# Fitting a helix to a charged and aromatic surface

How can a helix pair with exposed charges while also covering the hydrophobic side chains between them? This site poses that problem, mixing carboxylates with aromatic rings, mostly on loops. The target is an immunoglobulin-like domain-containing protein from Bacteroidaceae, and the binder is an 85-residue minibinder.

Target: MRAITFYLFSLSILLMGCTEKTAKDTKNIADADTTVICSSESVLAGFYNLGTTTQMKVIQGHYTPDSKLIFAVVLNPQHFRLSYGYDWTLEKWEKNKWIRPKMKVTEFVYSDELIGPISDFLCLQFPIEHYEIALGRYRILTSVDNDREEIKLSAEFEIK

Starting binder: SAEERKRELRRQLFALLRKAKNAIIYIEDGYAGTKEGQKLFEKLLEIMKEAEELIAKYREFFEDIISSERYKKIKEKVEELKRLY

All structures and binding outcomes here are computer predictions, not measurements. Each variant is built on and compared with the template, the best design so far.

## Helix 1 and its flanking helices

With I25L and K43L, predicted affinity falls. Binder residue 25, in helix 1, still rests on target Asp87, and Leu43 in helix 2 now meets target Phe108 and Tyr110. However, binder Tyr26 and Asp29 lose contacts with target Met103, which may outweigh the added hydrophobic packing.

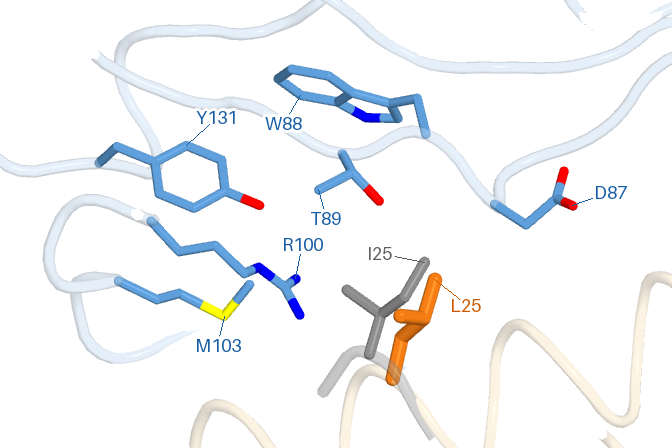
I25L near target Asp87 and Met103, with the old side chain gray, the new one orange and target residues blue. Only one of the repeated predictions is pictured each time, with dashes for its possible hydrogen bonds; the text counts only contacts that most of the models share.

The variant with R11Q and K21P is predicted to bind much more weakly. In the template, Arg11 forms a salt bridge with target Asp147 and Lys21 lies against target Asp87. The variant has no reliable docked structure; proline, lacking a backbone NH, may disrupt helix 1.

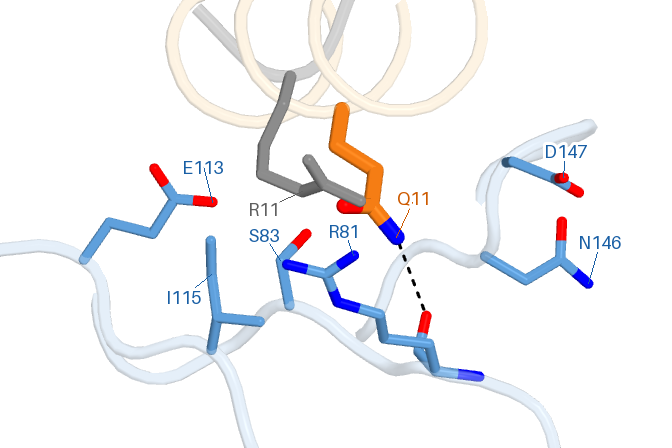
R11Q near target Arg81 and Asp147.

Modelling L40I with R70I suggests poorer binding. Binder residue 40 still contacts target Phe108, but isoleucine at 70, in helix 3, cannot keep arginine's salt bridges to target Asp145 and Glu150. That loss is a possible cause, though the replacements are not separated.

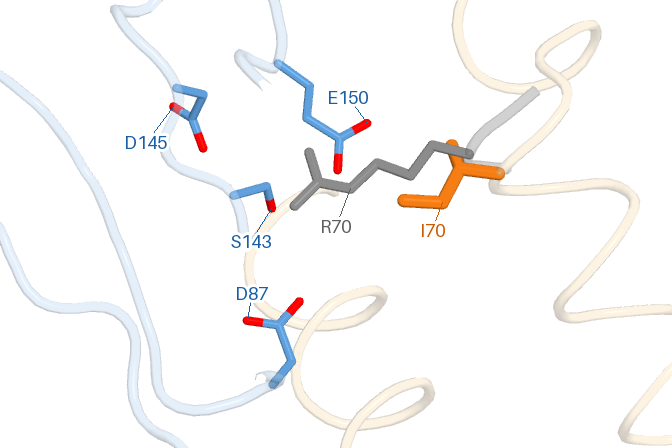
R70I beside target Asp145 and Glu150.

Together, A15S, N22K and I25M are expected to lower affinity. Binder Ser15 keeps alanine's contact with target Glu113. Lys22 retains target Asp87 but loses asparagine's packing on Tyr86 and Phe108, while binder Met25 only grazes the surface. The middle of helix 1 seems less well seated.

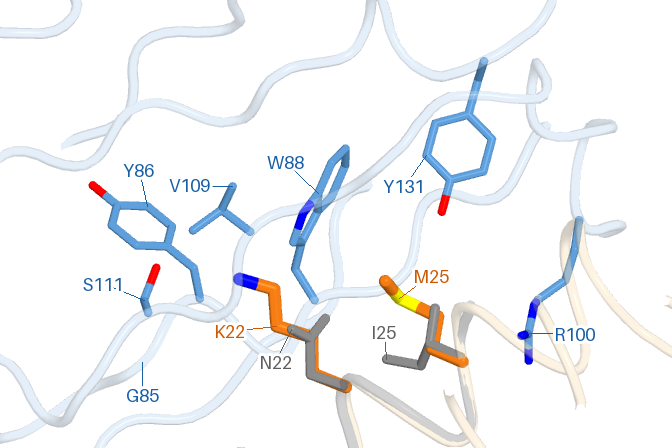
N22K and I25M near target Tyr86, Trp88 and Arg100.

With I25T and Y31F, computed affinity rises. Binder Thr25 withdraws from target Asp87. Phe31, in the loop after helix 1, stays on target Thr106 but lacks tyrosine's hydrogen bonds to the target backbone. These contacts do not explain the gain. Both replacements enter the template.

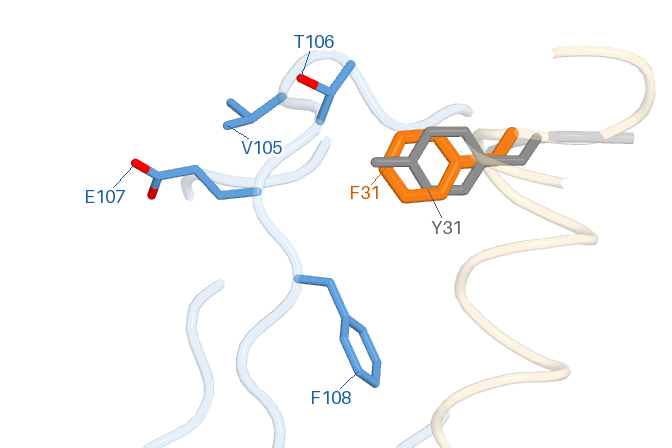
Y31F beside target Thr106 and Glu107.

## Along the face of helix 1

The variant with R11L and T25Y is a far weaker binder in the model. Leu11 trades a salt bridge with target Asp147 for packing, and Tyr25 reaches target Thr89, Arg100 and Tyr131. Binder Glu28 loses its salt bridge to Arg100, perhaps because the new ring crowds it.

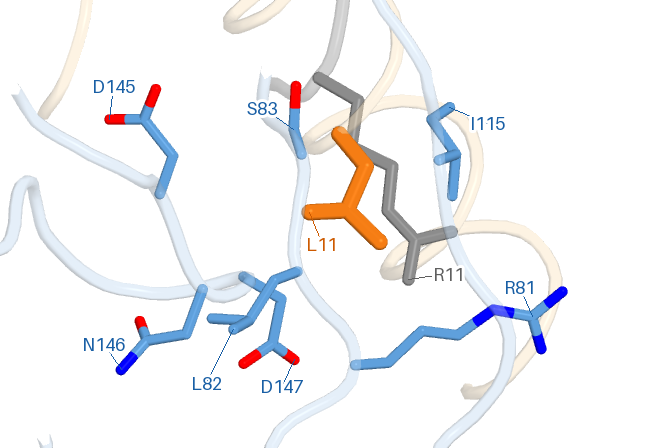
R11L among target Arg81, Ile115 and Asp147.

Modelling K21D, T25I and Y26F suggests much poorer binding. Binder Ile25 regains target Asp87, but Asp21 brings negative charge near target Asp87 and Glu150, where lysine was complementary. Phe26 keeps its packing yet loses the hydrogen bond to target His130. Repulsion and the missing hydroxyl are both plausible costs.

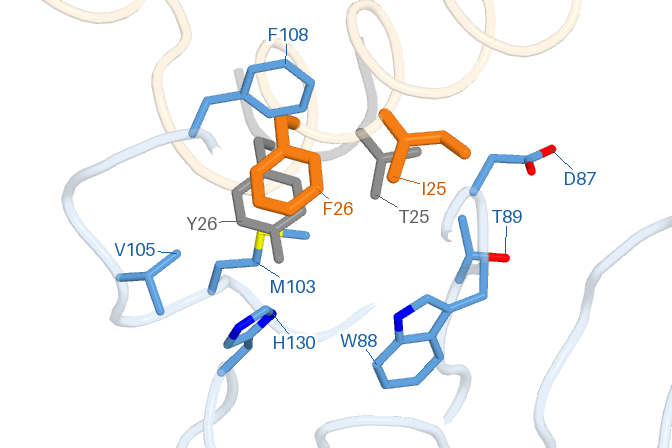
Y26F and T25I near target Asp87, Phe108 and His130.

F14Y, K19E and A23N are expected to lower affinity sharply. Binder residue 14 stays on target Asp145, while residue 23 loses a faint contact with target Phe108. The likelier problem is charge reversal: binder Lys19 packs on target Tyr110 and pairs with Asp112, and glutamate does neither.

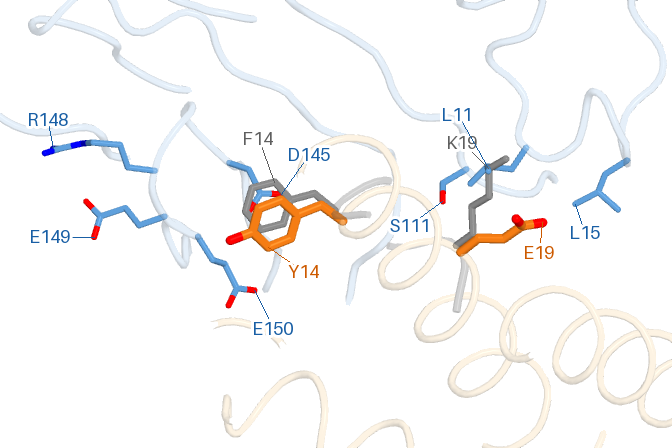
F14Y and K19E, shown with target Ser111, Asp145 and Arg148.

With R18K and L40I, predicted affinity stays about where it was. Binder Lys18 preserves arginine's salt bridges to target Asp87 and Asp145, and Ile40 still meets target Phe108. Positive charge at 18 appears to matter more than the group carrying it. The template is unchanged.

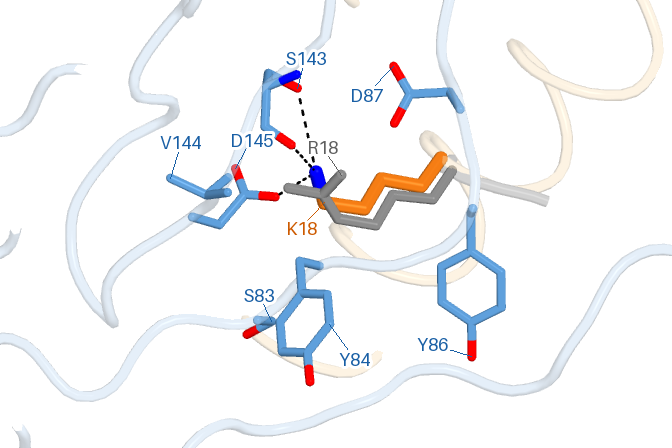
R18K near target Asp87 and Asp145.

## The two ends of the interface

The variant with G30V and R70K is predicted to be a much weaker binder. Lys70 keeps the salt bridge to target Glu150 but not Asp145. Binder Val30 presses on target Met103, where glycine left room, and neighbouring Asp29 loses its backbone hydrogen bond to that residue. Crowding may be responsible.

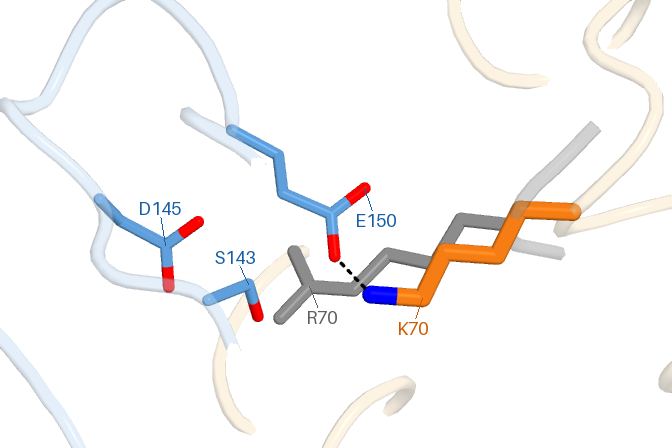
R70K near target Asp145 and Glu150.

Modelling R7N, K21H and F31S suggests poorer binding. Each new side chain keeps its predecessor's partners: target Asp147, a light touch on Asp87 and Thr89, and Thr106, respectively. Serine offers less surface, however, and binder Glu28 again parts from target Arg100. Either could contribute.

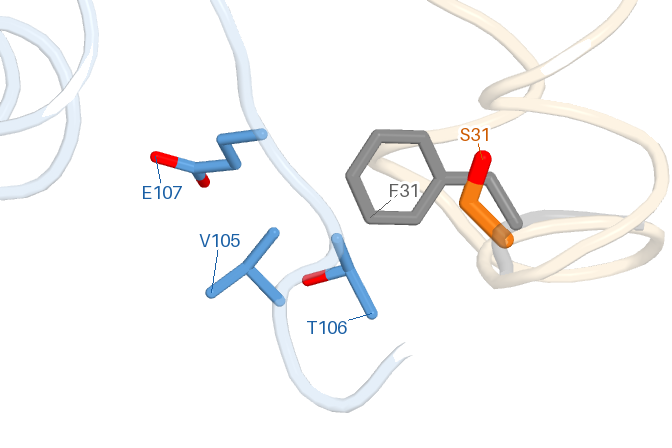
F31S beside target Val105 and Thr106.

R7E, D29E and I47V are expected to reduce affinity greatly. Binder Glu7 puts a like charge beside target Asp147. The longer Glu29 still pairs with target Arg100 but loses the backbone hydrogen bond to Met103, and the shorter binder Val47 leaves target Tyr110. All three could hurt.

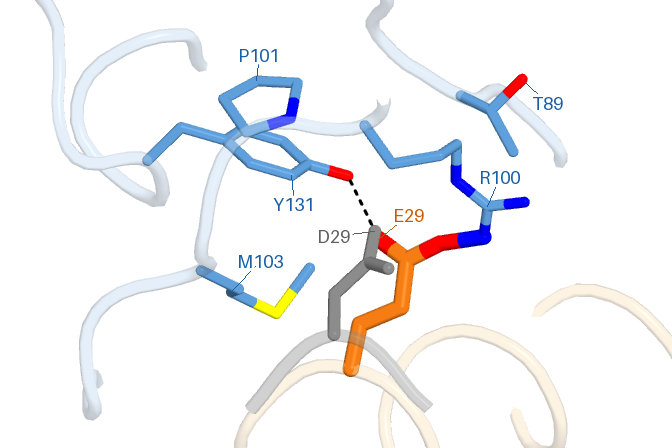
D29E among target Arg100, Met103 and Tyr131.

With R11H, F14H and R70G, computed affinity is roughly unchanged. The histidines shift from target Asp147 and Asp145 toward Glu113, and Gly70 gives up arginine's salt bridges. New bridges, from binder Arg18 to target Glu113 and binder Lys21 to target Glu150, may compensate. Neither replaced arginine looks indispensable, but the template stays.

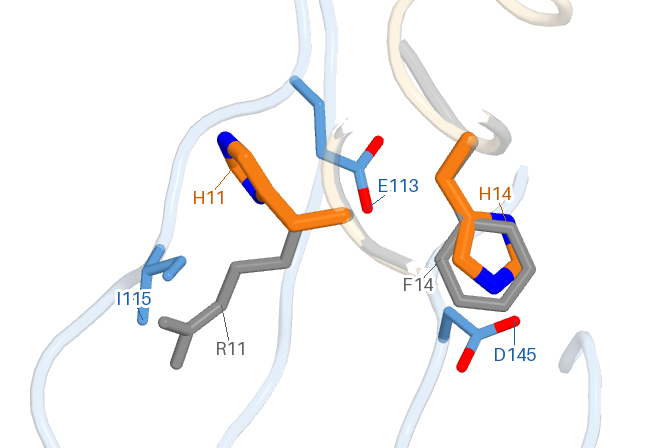
R11H and F14H near target Glu113, Ile115 and Asp145, with the old binder laid onto the new pose.

## Opposite the target's acidic loops

The variant with K6E, N22Q and F62L is predicted to be a stronger binder. Binder residues 6 and 62 make no lasting target contact before or after. Gln22 keeps asparagine's packing on target Asp87 and Phe108, while its hydrogen bond moves from the Val109 backbone to Ser111. The longer amide may fit better, although its effect is not isolated. This becomes the template.

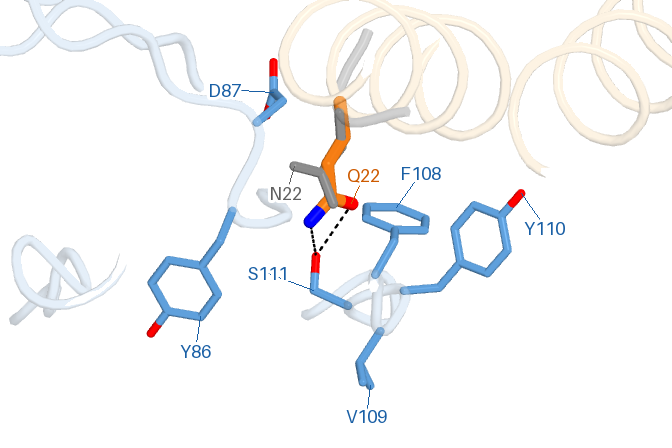
N22Q near target Phe108, Val109 and Ser111.

Modelling F14R, T25I and F41L suggests better binding. Binder Arg14 gives up phenylalanine's packing on target Arg148 and Glu149, stays on Asp145 and forms a salt bridge with Glu113. Binder Ile25 and Arg18 regain packing and a salt bridge, respectively, with target Asp87; residue 41 stays off the interface. Charge complementarity plausibly helps, and all three replacements carry forward.

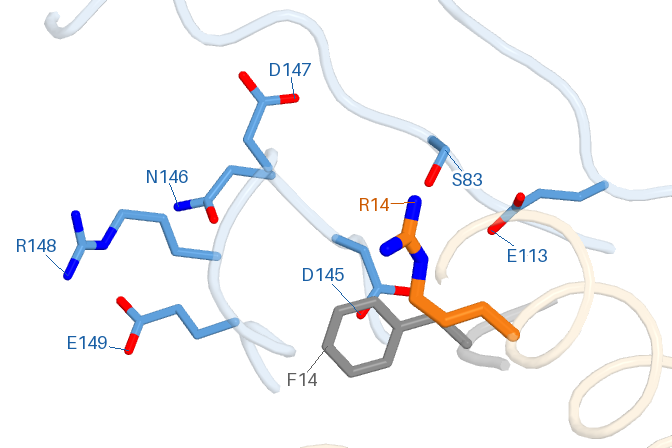
F14R near target Glu113 and Asp145.

R14F, L44A and Y58H are expected to leave affinity about intact. Binder Phe14 forfeits the bridge to target Glu113 but recovers packing on Arg148 and Glu149, possibly an even exchange. Binder residues 44 and 58 have no steady target partners. The template is kept.

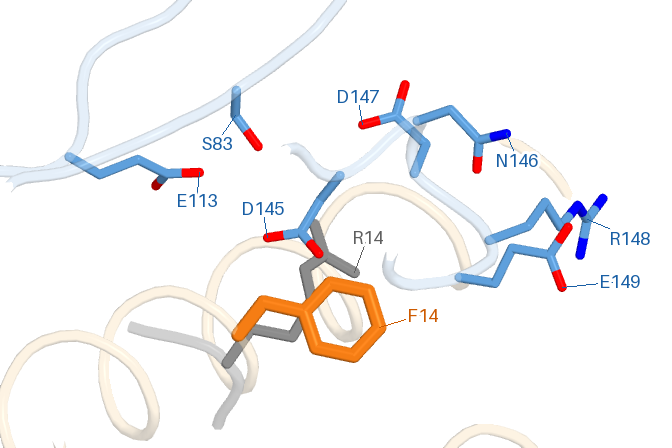
R14F near target Glu113, Arg148 and Glu149.

With R14F and K75M, predicted affinity falls. Binder Phe14 again loses target Glu113, this time packing only on Asp145, and binder residue 75 remains away from the target. Arginine thus seems useful at 14, though its advantage depends on the accompanying replacements.

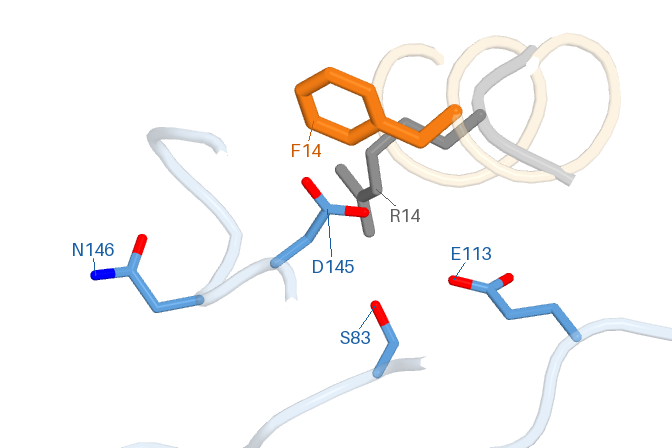
R14F beside target Glu113 and Asp145.

## The whole interface

The best design is the template made with F14R, T25I and F41L. It differs from the start by K6E, F14R, N22Q, Y31F, F41L and F62L, and is predicted to bind far better, with a confidently modelled interface.

Final binder: SAEERERELRRQLRALLRKAKQAIIYIEDGFAGTKEGQKLLEKLLEIMKEAEELIAKYREFLEDIISSERYKKIKEKVEELKRLY

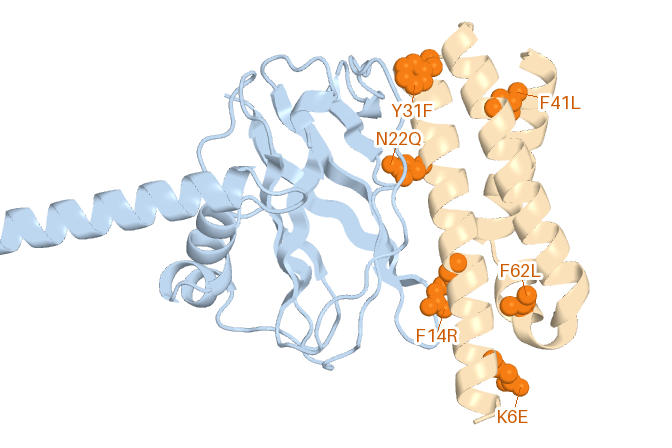
The final complex, with the target pale blue, the binder pale orange and side chains that differ from the start as orange spheres.

The predictions favor positive charge along the middle of helix 1: arginine at binder position 14 for target Glu113, arginine or lysine at 18 for Asp87 and Asp145, and lysine at 19 for Asp112. Binder Arg70 adds salt bridges but can be replaced in some settings. At the helix's far end the preference reverses, with binder Glu28 and Asp29 facing target Arg100.

Packing centres on target Phe108, met by binder Gln22, Tyr26 and leucine or isoleucine at 40. The favored design also has Tyr26 hydrogen-bonded to target His130, Phe31 on the target loop around Thr106, and a modest side chain at 25, where both isoleucine and threonine appear in improved variants.

The predictions argue against acidic residues at binder positions 7, 19 and 21, proline within helix 1, and added bulk at 25, 29 or 30. Because every variant combines replacements, these preferences remain inferences.